# Shaping a minibinder against a DUF2087 protein

One phenylalanine on a target helix stood out at this site: a leucine, a glutamate and a lysine of the starting binder all leaned on it, as did another leucine and a phenylalanine. It belonged to a DUF2087 domain-containing protein from Campylobacterales, and the binder was 64 residues long, with two helices joined by a loop.

The target sequence, possibly a single domain: MHYQYLKNFISERVRKNDIFVPAMILFLIKNEGHGTIQEIARLLYIFDFRHDLEYYDTIVEKFAGVLLEEYNIVRREGRTYYLHTWPLNKNEIFAITKQCMEVSNGFFTNLHNPDEPLRKAS

The starting binder: MDEELKKIRDEFYKEYDELNKKYGKILPKLKEEDKEFLFEMTDEYFKLFRKYLKKYLEWKKKNQ

Computed backbone of the complex, before any changes:
């Protein structure tokens, strides 16, 4: 039940090309089902590298973490998040990891078109 | 942006691009029988992230 709920959440509620929510889930899986706001924010900072570190604390605490709590994907105790579905077996970890990486187009595509000029107006 | 911090960022994205080239077309083709390969692939990405997080923290300590 918990695994299928997480799988459905990622497919139904995570927006195409979202990078922060899938990255947070991946970190929790790689870190034995838990992670502090600081640990997660540091990952998002390195992955994105566009804002100050404090911005990513805000992303975790006020946006990605709030969304995941709202849908019961995680619980928060103090400054630490815990994945509700943990532990997952290896086949479940495979499925969620692959799904998170596929949803997060930023792992593979935002750096793959060096010849395409920036199109977005400032 | 500080020049040393910009260098760290540029080096990270260079290595990140190399991993994305190596693995970008493989991910959708992976099946459950390939789970150990997926785990090794993600370990490579997290090793890269930890490497550059360490460099960032060293830079931050020097610039306190």
């Amino acid at each position: 039940m918990h695994y299928q709920y997480l799988k459905n959440f990622i497919s139904e509620r995570v927006r195409k090309n979202d990078i922060f929510v899938p990255a947070m889930i991946l970190f929790l899986i790689k870190n034995e089902g838990h992670g502090t706001i600081q640990e997660i924010a540091r990952l998002l900072y390195i992955f994105d590298f566009r804002h100050d570190l404090e911005y990513y604390d805000t992303i975790v605490e006020k946006f990605a973490g709030v969304l995941l709590e709202e849908y019961n994907i995680v619980r928060r105790e103090g400054r630490t998040y815990y994945l509700h579905t943990w532990p997952l077996n290896k086949n479940e970890i495979f499925a969620i990891t692959k799904q998170c990486m596929e949803v997060s187009n930023g792992f593979f595509t935002n750096l793959h078109n060096p010849d395409e000029p920036l199109r977005k107006a400032s | 942006m500080d020049e040393e911090l910009k260098k760290i960022r540029d080096e990270f994205y260079k290595e990140y691009d190399e991993l994305n080239k190596k693995y970008g077309k493989i991910l959708p083709k992976l099946k459950e029988e390939d789970k150990e390969f997926l785990f090794e692939m993600t370990d490579e990405y997290f090793k890269l992230f930890r490497k550059y997080l360490k460099k960032y923290l060293e830079w931050k300590k020097k610039n306190q």

Every structure and binding outcome here was estimated by computation, and none was measured. Each variant was made from the template, meaning the best design so far, and its edits were carried forward only if it improved on that template.

## Along the second helix

With K60R, predicted binding came out about equal to the starting design's, so the template stayed. The binder's lysine had only grazed target L53. Arginine rested against it and formed a salt bridge with target E54, but these peripheral contacts apparently added little.

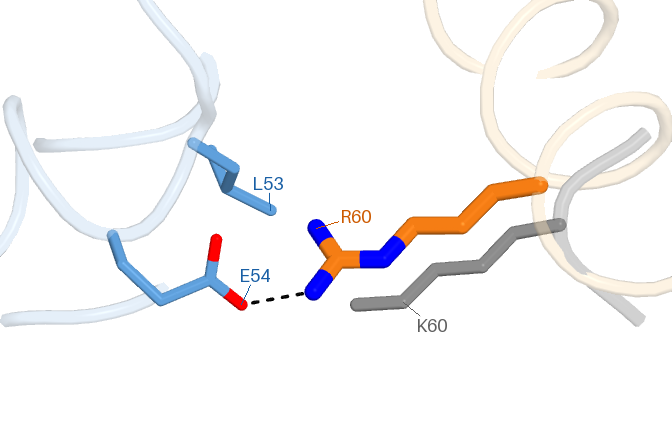
K60R beside target L53 and E54, with the old side chain gray, the new one orange and target residues blue. Each close-up shows one of several predicted models, with close polar atoms joined by dashes; a bond that most other predictions lack is treated as absent in the text.

The interaction modelled for L38F lost a great deal of strength against the template. The binder's leucine had lain against target F94, that prominent phenylalanine, and against T97 and K98. The variant could not be placed reliably, so any crowding by the larger ring remained a guess.

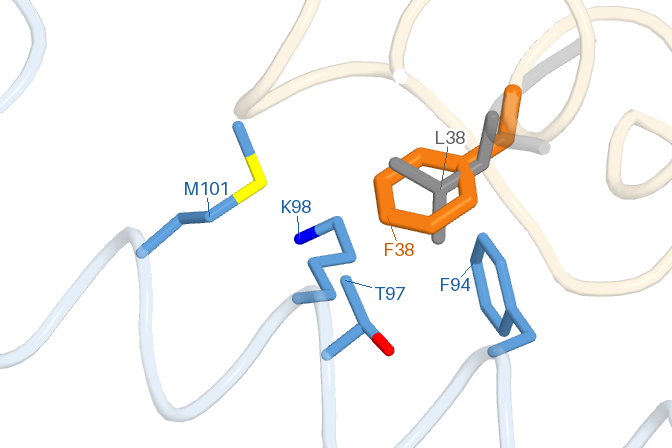
L38F with target F94, T97, K98 and M101.

Consider F46Y, which sharply lowered the predicted affinity. The binder's phenylalanine had nestled among target L26, F27, K30 and L43. No dependable complex emerged, but a hydroxyl could be costly to bury in such greasy surroundings.

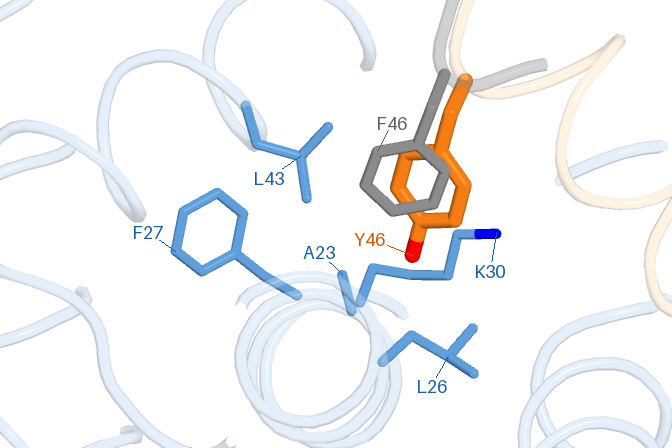
F46Y with target A23, L26, F27, K30 and L43.

With F46W and K60R together, predicted binding came out stronger, and this became the template. Tryptophan kept the phenylalanine's partners, while arginine lay against target L53. Since K60R alone had changed little, the gain pointed to tryptophan, whose broader ring plausibly filled the pocket better.

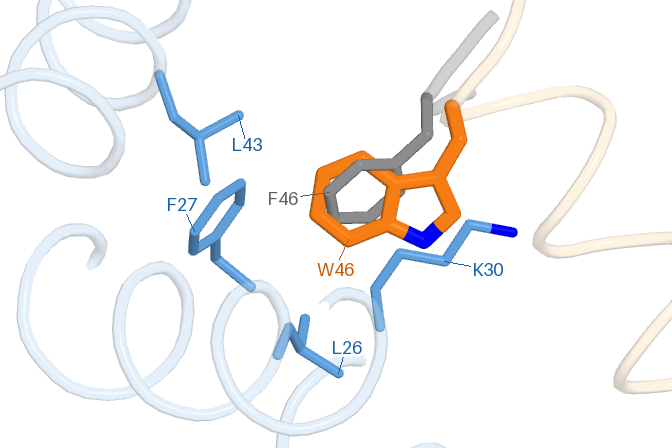
F46W among target L26, F27, K30 and L43.

The variant carrying Y45E and F49L lost much of the template's predicted strength. Binder Y45 had covered target M101, and binder F49 had met target L43 and F47. Both edits removed rings from hydrophobic contacts, but with no trustworthy structure, neither could be singled out.

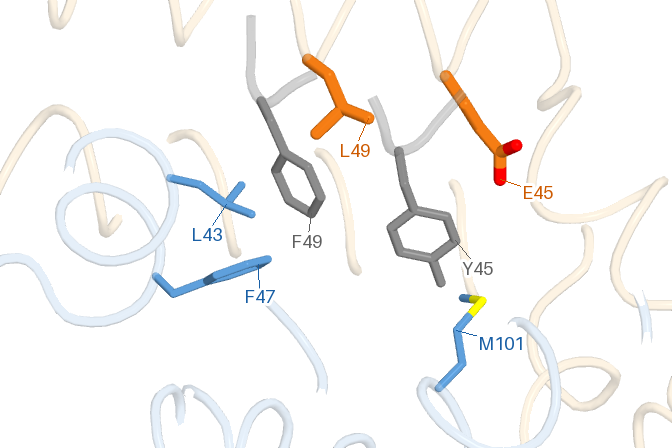
F49L and Y45E laid onto the earlier pose, with target L43, F47 and M101.

## Beside the target's aromatic patches

Consider P28W with L38M, a pair that greatly lowered the predicted affinity. The backbone of binder P28 had hydrogen-bonded to target K98, and binder L38 had touched target F94 and T97. The variant found no convincing placement, leaving each edit's share unknown.

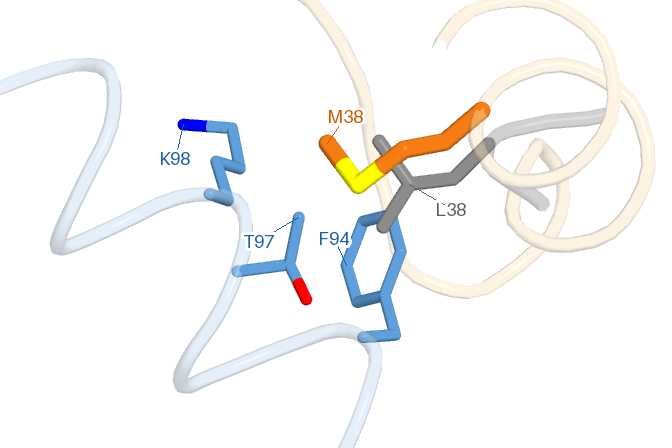
L38M with target F94, T97 and K98.

With M41L, modelled binding came out far weaker than the template's. The binder's methionine had lain against target M101. Branched leucine may have lacked its reach and flexibility, though the new complex was too uncertain to tell.

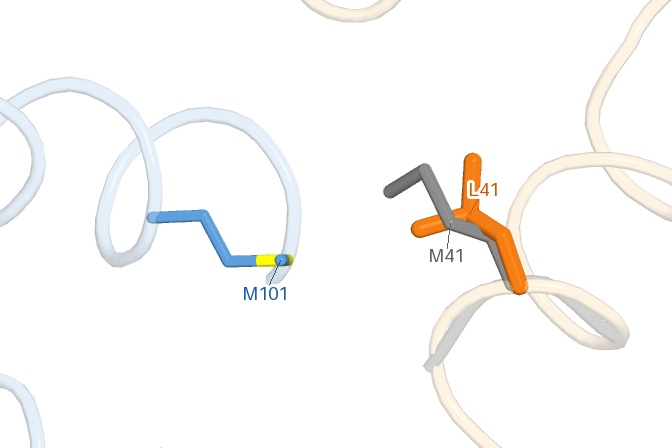
M41L beside target M101.

The interaction predicted for E36F with F49L lost strength against the template. Binder F36 merely leaned on target K90, where glutamate had made a salt bridge. Binder L49 still touched target L43 and F47, but the whole binder shifted. Either the missing charge or the smaller side chain could have mattered.

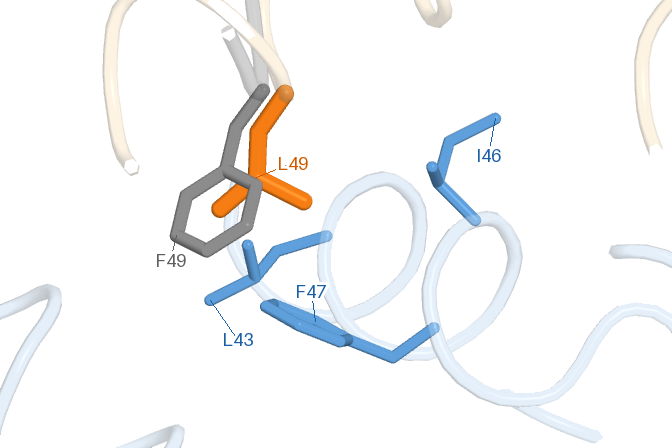
F49L with target L43, I46 and F47.

## Around the binder's loop and outward

Consider K35Q, which raised the predicted affinity and gave a new template. The binder's lysine had lain against target K90 and F94. Glutamine kept the F94 contact and hydrogen-bonded to target N91. That bond probably helped, perhaps along with removing a positive charge beside K90.

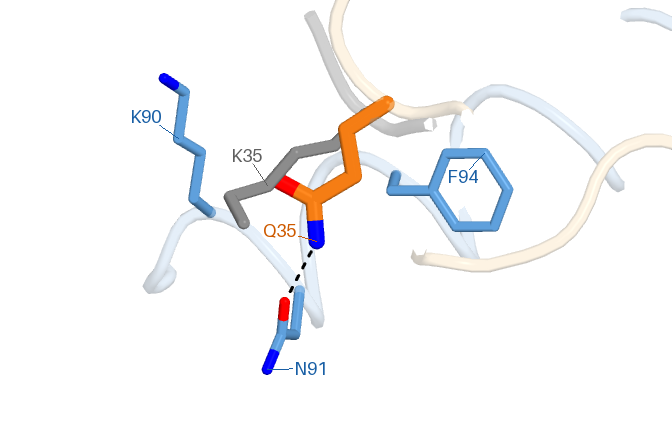
K35Q with target K90, N91 and F94.

With E32S, computed binding came out far weaker than the template's. The binder's glutamate had reached from the loop to target N91 and F94. Serine was perhaps too short to do so, although no reliable structure showed this.

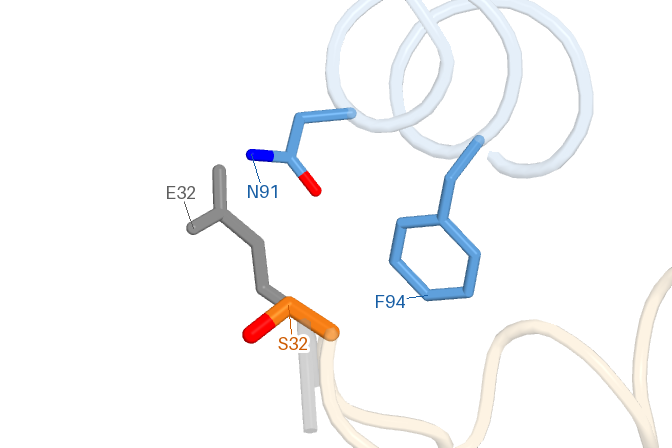
E32S beside target N91 and F94.

The interaction modelled for Y56L lost strength against the template. The binder's tyrosine had rested on target Y45, while leucine touched target I46 and F49 as well. Broader contact did not compensate, possibly because the pairing of rings mattered or because the binder's first helix lost some contacts.

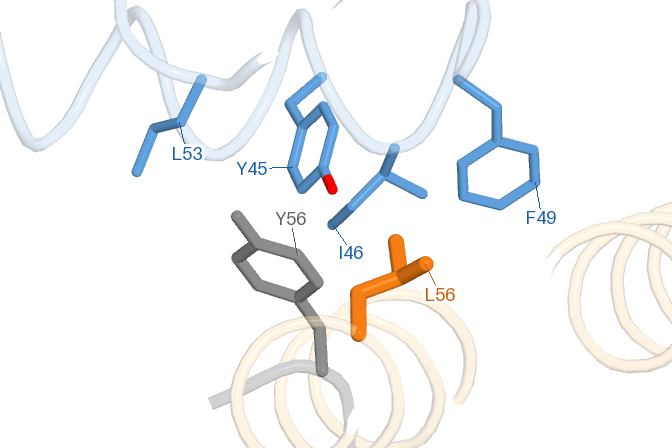
Y56L with target Y45, I46, F49 and L53.

## The central helical contact

Consider T42S, which lowered the predicted affinity. The binder's threonine had only brushed target T97 and M101, whereas serine touched M101 and hydrogen-bonded to target K30. These local contacts did not explain the decline, though binder I8 and Y16 each lost a partner elsewhere.

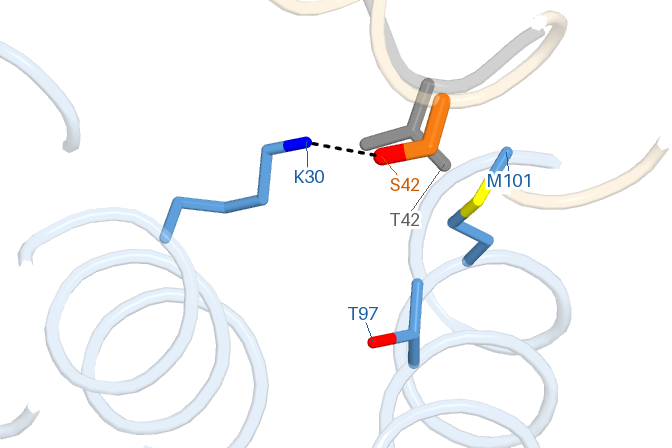
T42S with target K30, T97 and M101.

With L38Q, predicted binding came out far weaker than the template's. The binder's leucine had covered target F94, T97 and K98. The variant gave no credible complex, and a polar amide probably suited this largely nonpolar surface poorly.

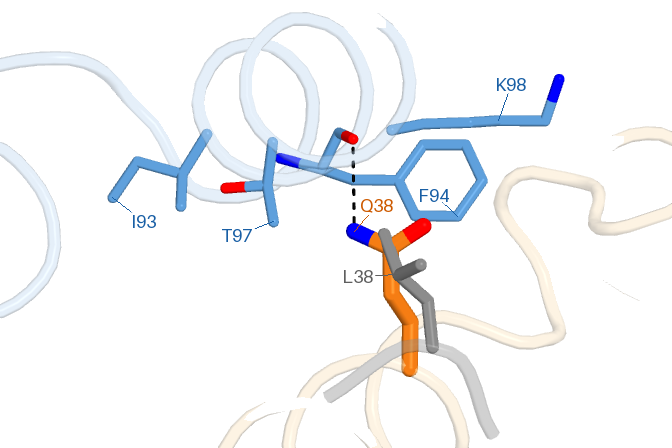
L38Q with target I93, F94, T97 and K98.

The Q35M variant lost much of the template's predicted strength. Methionine touched target K90, N91 and F94, but could not make glutamine's hydrogen bond to N91. Together with the earlier lysine, this suggested that the position favored a neutral hydrogen-bonding group.

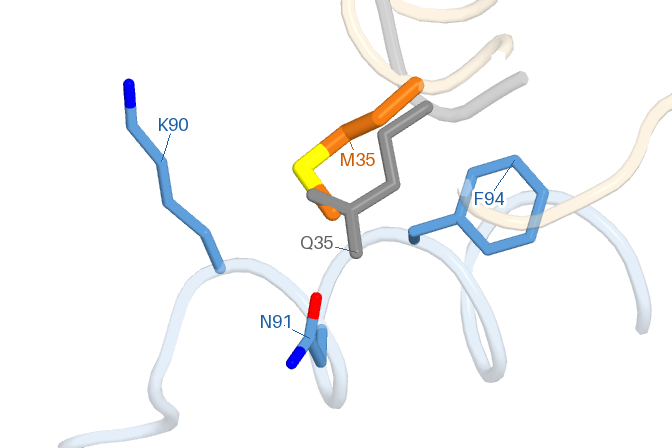
Q35M with target K90, N91 and F94.

Consider L38F again, now alongside binder Q35, W46 and R60. It raised the predicted affinity and became the template. The ring kept leucine's contacts with target F94, T97 and K98 and extended to M101, plausibly covering more hydrophobic surface. The same edit had fared very badly in the starting design, so its value seemed to depend on the intervening edits, in a way the contacts did not reveal.

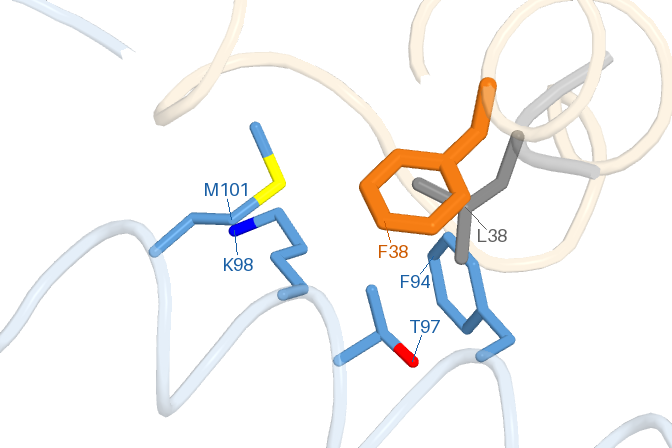
L38F against target F94, T97, K98 and M101.

## The flanks and the helical face

With R9D and L30W, modelled binding came out weaker than the template's. Binder R9 had lain along target F49; aspartate instead made a salt bridge with target R42 and a hydrogen bond to target Y45. Binder L30 had skimmed target F94 and K98, while tryptophan found no lasting partner. The binder shifted and its L5 and I8 left target F49, perhaps outweighing the new polar bonds.

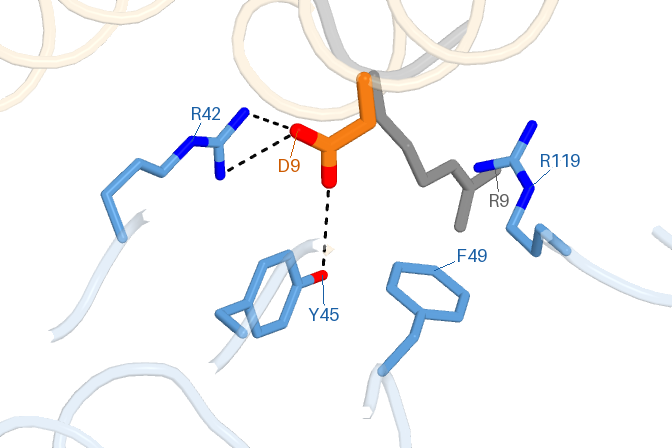
R9D with target R42, Y45, F49 and R119, the old binder laid onto the new pose.

The interaction predicted for L57V lost considerable strength against the template. The binder's leucine had pressed against target R42, which the shorter valine hardly reached. Binder F49 also lost target R42 and I46, suggesting that the loosening spread along the helix.

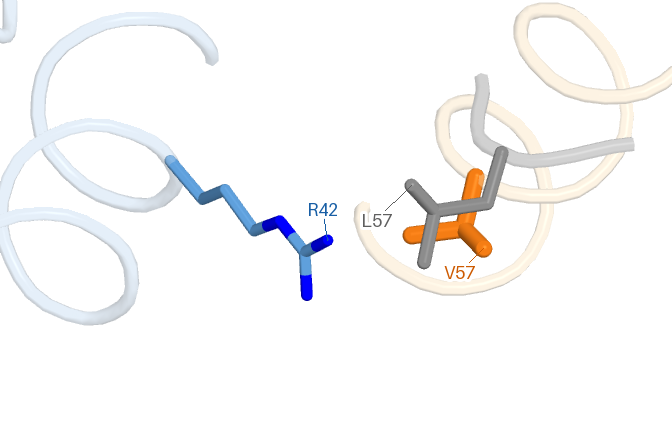
L57V beside target R42.

Consider Y13S with K31P, which steeply lowered the predicted affinity. Binder Y13 had hydrogen-bonded to the backbone of target D48 and touched target F49, L118 and R119, while binder K31 had just grazed target F94. Neither replacement held a contact. Losing the ring looked costly, but proline could also have disturbed the loop.

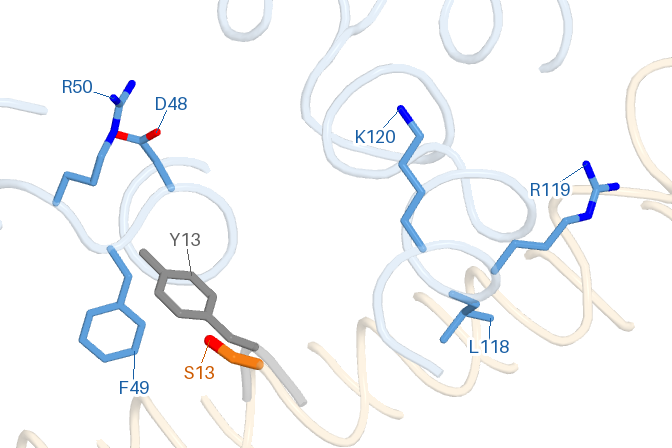
Y13S with target D48, F49, R50, L118, R119 and K120.

With M1V and F39Y, computed binding came out far weaker than the template's. Valine lost the binder methionine's faint contact with target F49. Binder F39 had fitted against target K90, I93 and F94; tyrosine hydrogen-bonded to the backbone of K90 and F94 but no longer met I93. The hydroxyl may have displaced the ring, though the edits were not tested separately.

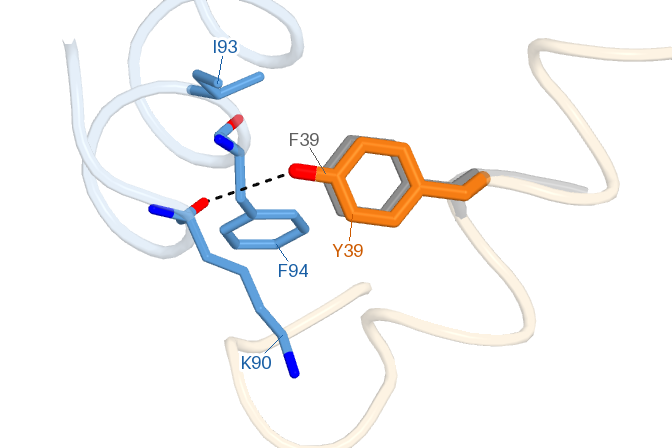
F39Y with target K90, I93 and F94.

## The interface as a whole

The best design carried K35Q, L38F, F46W and K60R. It had a confidently modelled interface and was predicted to bind far better than the start.

Its sequence: MDEELKKIRDEFYKEYDELNKKYGKILPKLKEEDQEFFFEMTDEYWKLFRKYLKKYLEWRKKNQ

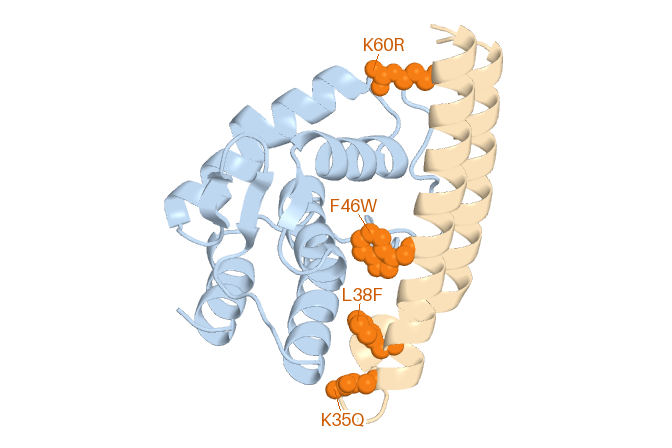
The final complex, with the target pale blue, the binder pale orange and side chains differing from the start as orange spheres.

The predictions favored large hydrophobic side chains on the binder's second helix: W46 among target L26, F27, K30 and L43, M41 against target M101, and a full-length L57 against target R42. Binder F38 suited the surface from target F94 to M101, but only once the other retained edits were present. Nearby, the models preferred a neutral amide at binder 35 for target N91, glutamate over serine at 32, and threonine over serine at 42.

The favored design also kept binder F39 beside target F94, binder F49 over target L43 and F47, and binder Y56 on target Y45. On the first helix, binder F12, Y13 and Y16 covered the target's aromatic loops, with the tyrosines bonding to their backbone. The predictions argued against shortening these contact residues, putting a hydroxyl at binder 46 or an amide at 38, and giving up hydrophobic fit for an extra polar bond.